The target is universal stress protein: MYNTILVPIDISEDDLTHMVIPYVQAHTALNTAKVHFLTVIPSQPYYSSLGLAYSVEMPKMKEFQHAALSKLDEIVKQFKIPADKIQTHAVTGSPKDQILKLAEMVSADLIIIASHKPDISTYLLGSNAAAVVRHAKCPVLVVR

The starting nanobody, numbered sequentially along its chain: EVQLVESGGGLVQAGGSLRLSCVASGITRPIIFVAWYRQPPGNERDWVATIFGTIKMYADSVKGRFTVSRDNAKNTLYLQMNSLEPEDTATYYCWDMDRKIWGQGTLVTVSS

Folding the sequences together gives this model.
Amino acid sequence: MYNTILVPIDISEDDLTHMVIPYVQAHTALNTAKVHFLTVIPSQPYYSSLGLAYSVEMPKMKEFQHAALSKLDEIVKQFKIPADKIQTHAVTGSPKDQILKLAEMVSADLIIIASHKPDISTYLLGSNAAAVVRHAKCPVLVVR
Amino acid sequence: EVQLVESGGGLVQAGGSLRLSCVASGITRPIIFVAWYRQPPGNERDWVATIFGTIKMYADSVKGRFTVSRDNAKNTLYLQMNSLEPEDTATYYCWDMDRKIWGQGTLVTVSS
């Protein structure tokens, strides 16, 4: 029985989203769980070969975050969860770090995450799913 | 070894169109989060457009004239440039934001 579920979504990968829908719905069927949907926009702060926080400038990052949040809001309608039971988040940063950070901030008791095979990973979830499993302080359901 | 190669540059008259391509090779996963930059002669690289999934953003100077798109089957990013102006003259680069690599660039010259 889970009360606070974190669901990372790769808004660039419809197939990964479709994979998790039935598993999220199975854990929300009684409408008692709060679900946090998270999409992470990879940031530039680790482009430096020396480990320094360099960035290639991309103007309009705030507008880009708003567009990502709007896309996420559209995607989560497919989960058919009452609006008072969901919250959406769009953040910049490292996907694995942001997933783990939000899980702690909202006291998630389950993370449901899609992953392709490690050798054929998508942009957001292959190696990130492995890192989340390794470091999460709550159960992680990896959908393959 | 991952490489990005731009092509499609050349000389074009003002008001004309060009389509640039950025082909990724040596990759095991698609190019998903990619941008176009341009460097006018004697100037710094300026941001032109970004694509992440279905989300596209453009610099104000090119909005309405340029369109970025992606073909996952070919691991190719495109920049369709319409209504070209002499101020669009620059070397155009693609930048893979996930892999942190630049392409070699392709020169676009717009004559008046």

All structures and binding effects here are computed, not measured, and may be mistaken.

What do T50A and Y58P do to the starting binder, our template?

Prediction: Binding is essentially unchanged, and the template stays. In CDR2, Ala50 keeps threonine's contact with target Phe64 but loses target Met58, while Pro58 gives up a backbone hydrogen bond to target Lys60. The binder shifts, gaining other contacts that may compensate.

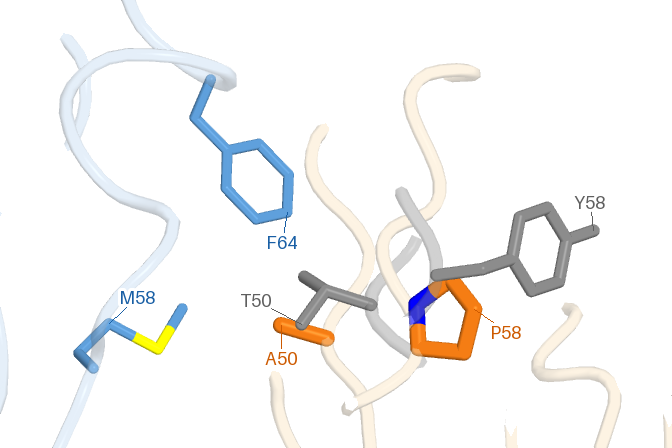
T50A and Y58P near target Met58 and Phe64, with old side chains gray, new ones orange and target residues blue. These views use one predicted model apiece and draw its polar contacts as dashes; some don't hold up in repeat predictions, and the text doesn't count them.

How does a mutant with M57S, W95D and K100S fare?

Prediction: It comes out far behind, with no reliable placement on the target. In the template, Met57 meets target Glu63 and Phe64, while CDR3's Trp95 and Lys100 meet target Val56 and Tyr46, respectively. Short polar replacements probably cannot cover these surfaces.

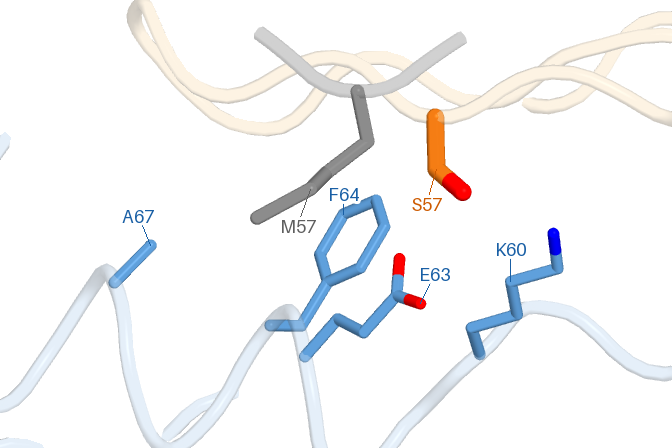
M57S beside target Lys60, Glu63, Phe64 and Ala67.

What about T28N and F33W in CDR1?

Prediction: Affinity is expected to fall sharply, and the binding geometry is uncertain. Binder Thr28 only grazes the target, whereas Phe33 rests against target Ile41, Pro42 and Phe64. Tryptophan may be too bulky there, though neither change is tested alone.

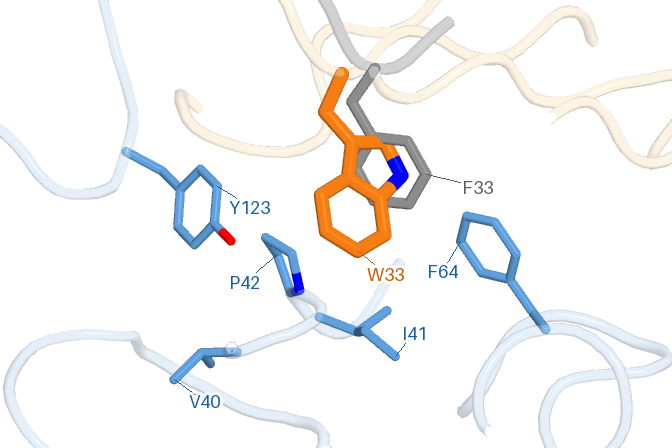
F33W beside target Ile41, Pro42 and Phe64.

Where do F33P, W95D and K100A lead?

Prediction: This mutant lands far behind, without a dependable structure. It removes the binder's aromatic rings at 33 and 95 and shortens the side chain facing target Tyr46, plausibly sacrificing too much nonpolar contact.

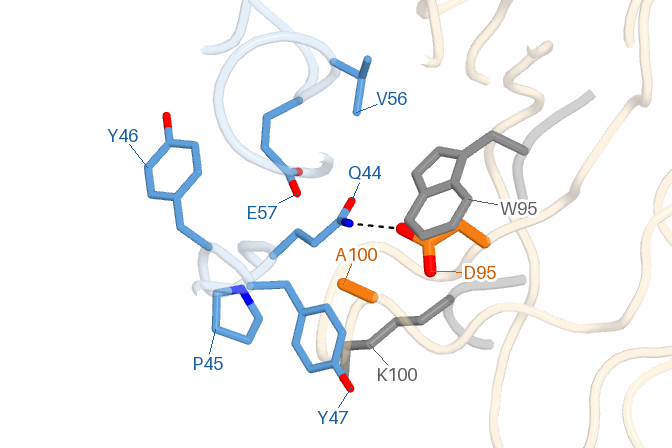
K100A and W95D near target Tyr46 and Val56.

What follows from P30R, M97Q and K100G?

Prediction: The mutant comes out ahead and becomes the template. Binder Arg30 forms a salt bridge with target Glu13, where proline had no steady partner. Gln97 replaces a marginal methionine contact with backbone and side-chain hydrogen bonds to target Tyr46, although Gly100 surrenders lysine's packing there. The new polar contacts may outweigh that loss.

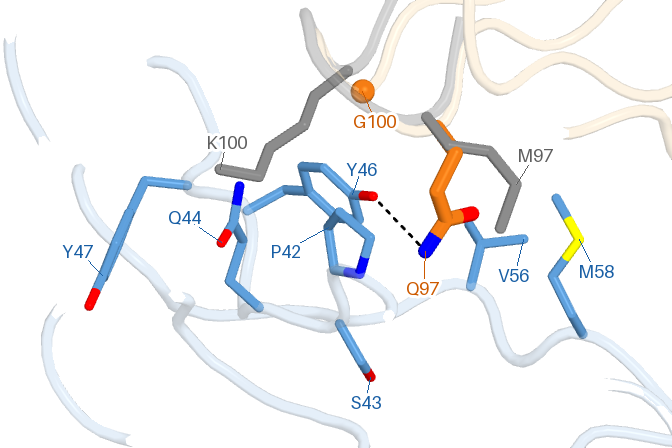
M97Q and K100G near target Gln44 and Tyr46.

How do I32V, F52A and R99I compare with this template?

Prediction: Modelled binding is greatly reduced, and no trustworthy arrangement emerges. Binder Ile32 and Arg99 are peripheral, but Phe52 lies against target Ile11 and Phe64, making the loss of its ring the likeliest cause.

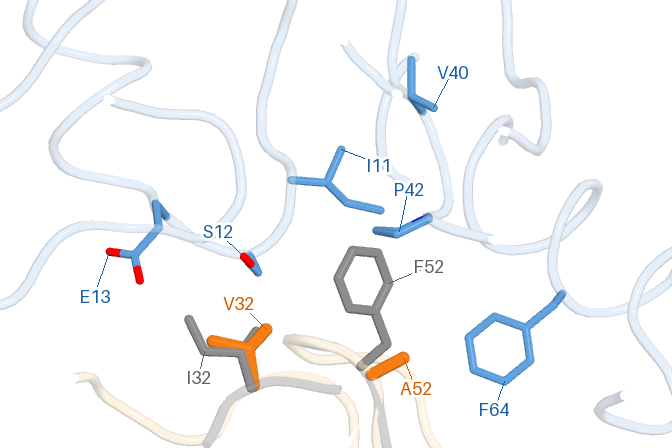
F52A and I32V, overlaid on the template's pose, near target Ile11, Ser12 and Phe64.

What happens with G53H, W95M and D98V?

Prediction: These changes are expected to reduce affinity. Binder His53 gains a hydrogen bond to the backbone of target Ile11, and Val98 reaches target Pro42. However, Met95 loses tryptophan's hold on target Tyr46 and Val56, and hydrogen bonds to target Glu57 and Lys60 disappear. The gains apparently cannot cover the losses.

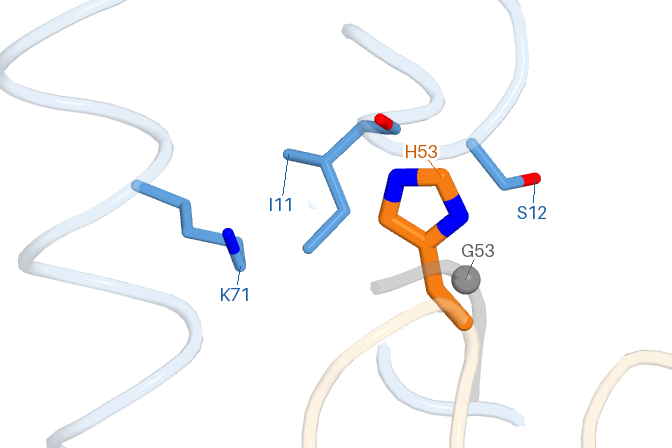
G53H beside target Ile11, Ser12 and Lys71.

What should we expect of V34A and F52Y?

Prediction: Computed binding improves, and both changes enter the template. Binder Tyr52 keeps phenylalanine's contacts with target Ile11 and Phe64 and adds target Ser12 and Pro42. A ring with a polar tip seems suited to this partly polar patch. Binder position 34 has no steady contact either way, but could act indirectly.

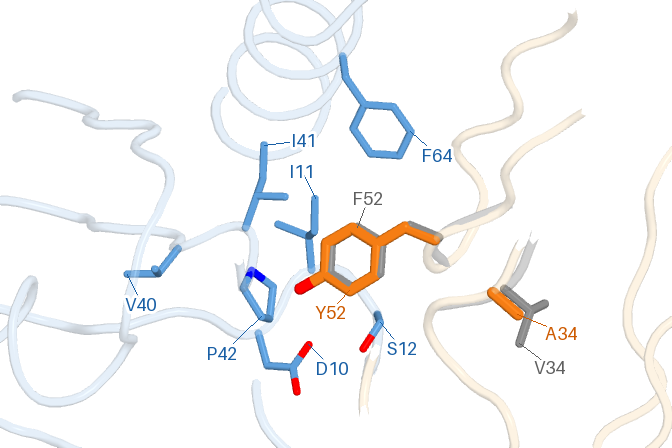
F52Y and V34A with target Ile11, Ser12, Pro42 and Phe64.

How does CDR3 take R99F and G100Y?

Prediction: The mutant falls behind. Binder Phe99 finds no lasting partner. Tyr100 trades glycine's backbone bond to target Tyr54 for packing and hydrogen bonds to the backbone of target Gln44 and Val56. It also meets target Tyr46, which binder Trp95 and Gln97 both lose, suggesting competition for that ring.

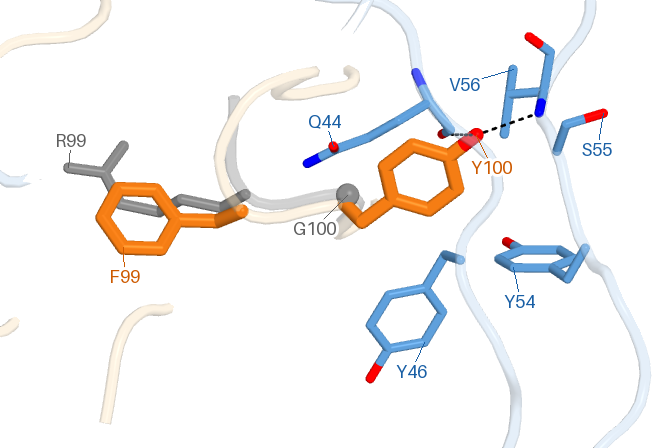
G100Y and R99F near target Gln44, Tyr46, Tyr54 and Val56.

And R29N, T50L and I55N together?

Prediction: Expected affinity drops steeply, leaving the binder's position unresolved. Template Arg29 is marginal, but Thr50 sits against target Met58 and Phe64, and Ile55 against the target helix at Phe64, Ala67 and Ala68. Leucine may crowd the former site, and asparagine may be too polar for the latter.

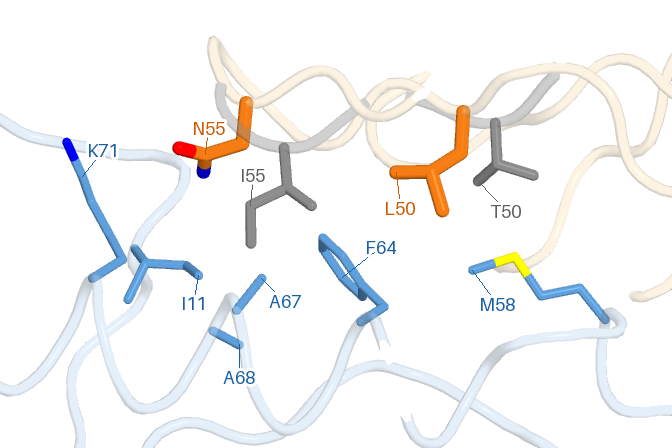
I55N and T50L near target Met58, Phe64, Ala67 and Ala68.

What is the effect of G53A and K56I?

Prediction: The pair is expected to enhance affinity and joins the template. Where glycine only brushed target Ser12, the methyl of Ala53 nestles against target Ile11 and Ser12. Binder Tyr52 leaves that serine, gaining target Ile41 and a hydrogen bond to the backbone of target Val40. Binder position 56 makes no steady contact before or after, so its role is unexplained.

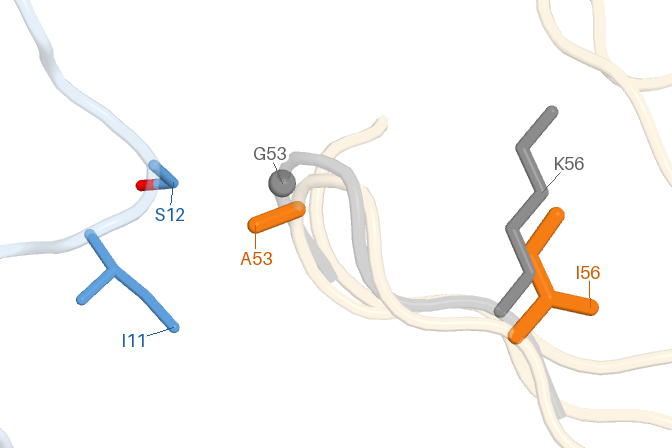
G53A and K56I with target Ile11 and Ser12.

Do R29K, I32V and G100P make a difference?

Prediction: Modelled binding is reduced. All three binder positions touch the target lightly at most, yet Gln97 loses its hydrogen bonds to target Tyr46. Proline may restrict a loop shape that glycine allows.

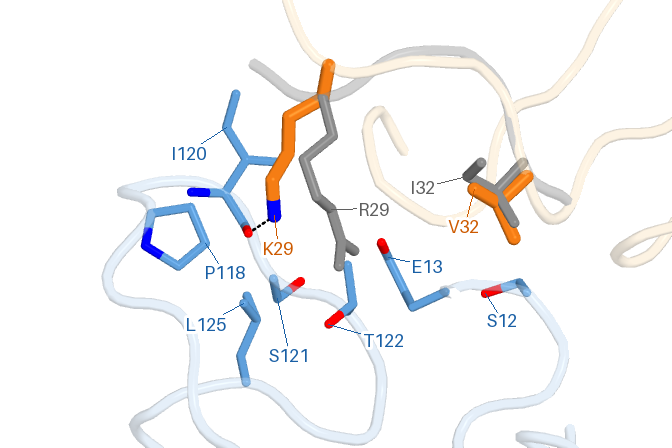
R29K and I32V near target Ser12, Glu13 and Ser121.

What comes of Y52W, I55Y and G100D?

Prediction: The mutant trails far behind and cannot be placed reliably. Binder Tyr52 and Ile55 already fit around target Phe64, so larger side chains may clash. Aspartate also adds charge to CDR3, and these effects cannot be separated.

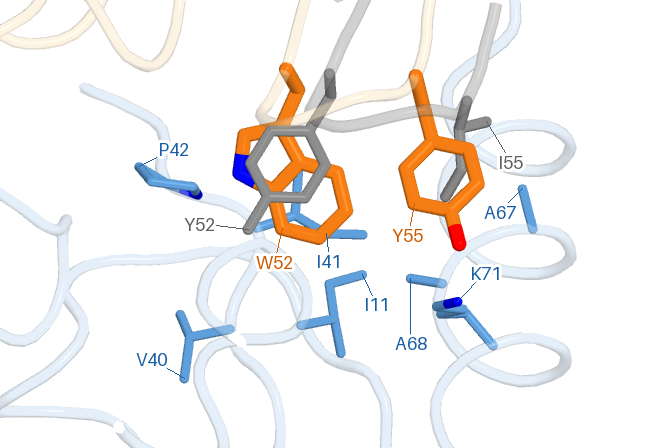
Y52W and I55Y near target Ile11, Val40, Ala67 and Ala68.

Where do F33L, Q97W and G100M leave the binder?

Prediction: It ends up far behind, in a shifted position. Binder Leu33 loses target Ile41, and Trp97 exchanges hydrogen bonds to target Tyr46 for contact with target Met58. Met100 reaches target Gln44 and Tyr46, but binder Trp95 loses its packing, perhaps displaced by the added bulk.

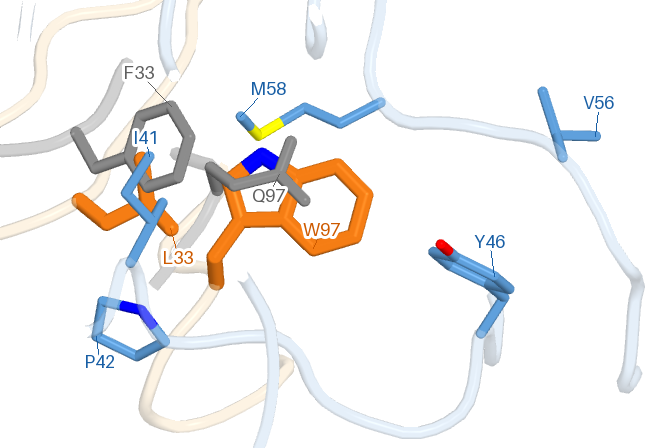
Q97W and F33L near target Ile41, Tyr46 and Met58.

How about Y58E, R99L and G100R?

Prediction: Affinity is expected to decline. Binder Glu58 keeps the backbone bond to target Lys60, Leu99 lacks a steady partner, and Arg100 gains hydrogen bonds to target Gln44 and Pro45. The likely cost lies elsewhere: target Tyr46 loses binder Trp95 and the backbone bond from Gln97, and binder Tyr37 releases target Glu57.

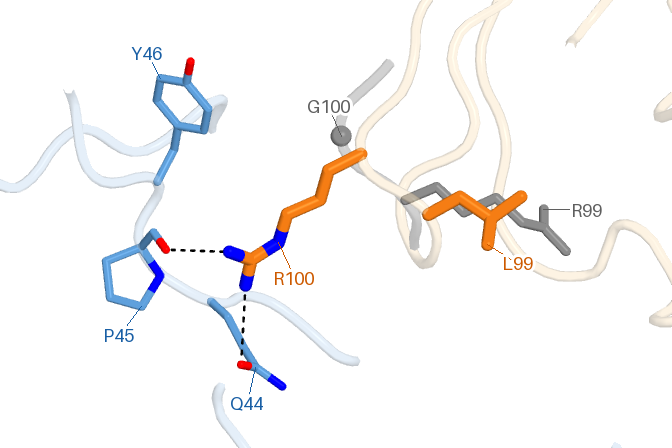
G100R and R99L near target Gln44, Pro45 and Tyr46.

What do F33Q, W95I and D98F bring?

Prediction: Computed binding is greatly reduced. Binder Gln33 hydrogen-bonds to the backbone of target Pro42, and Phe98 leans on that proline. But packing from position 33 shrinks to target Met58, and Ile95 holds neither target Tyr46 nor Val56. A new ring elsewhere apparently cannot replace the original ones.

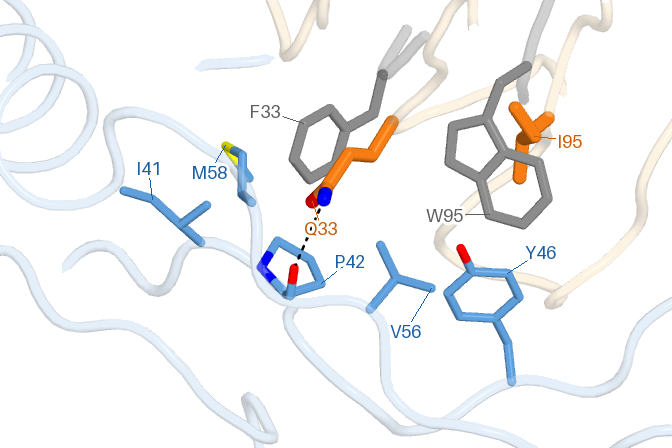
F33Q and W95I near target Ile41, Pro42, Tyr46 and Val56.

The best design carries P30R, V34A, F52Y, G53A, K56I, M97Q and K100G, and comes out far ahead of the start in the prediction: EVQLVESGGGLVQAGGSLRLSCVASGITRRIIFAAWYRQPPGNERDWVATIYATIIMYADSVKGRFTVSRDNAKNTLYLQMNSLEPEDTATYYCWDQDRGIWGQGTLVTVSS

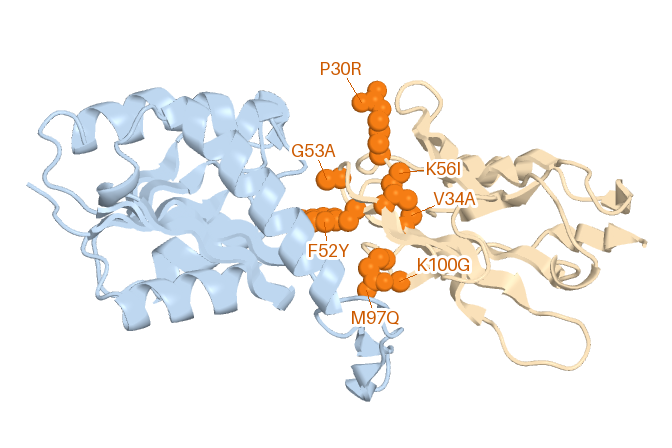
The final complex, with the target pale blue, the binder pale orange and changed side chains as orange spheres.

So what does this target want? The predictions favor aromatic binder residues on its nonpolar surfaces: Phe33 against target Ile41, Pro42 and Met58, Tyr52 against target Ile11 and Phe64, and Trp95 against target Tyr46 and Val56. In CDR2 they favor compact Thr50 and Ala53, with hydrophobic Ile55 and Met57 along the target helix. In CDR3, they favor polar Gln97 bonded to target Tyr46, with flexible Gly100 nearby. Framework Tyr37, Trp47, Asp60 and Trp102 add contacts but are never varied.

The predictions argue against replacing the binder's rings at 33 and 95, stripping or overfilling position 52, and crowding or stiffening position 100, though each lesson rests on combined changes. New contacts appear to help most when the established ones survive.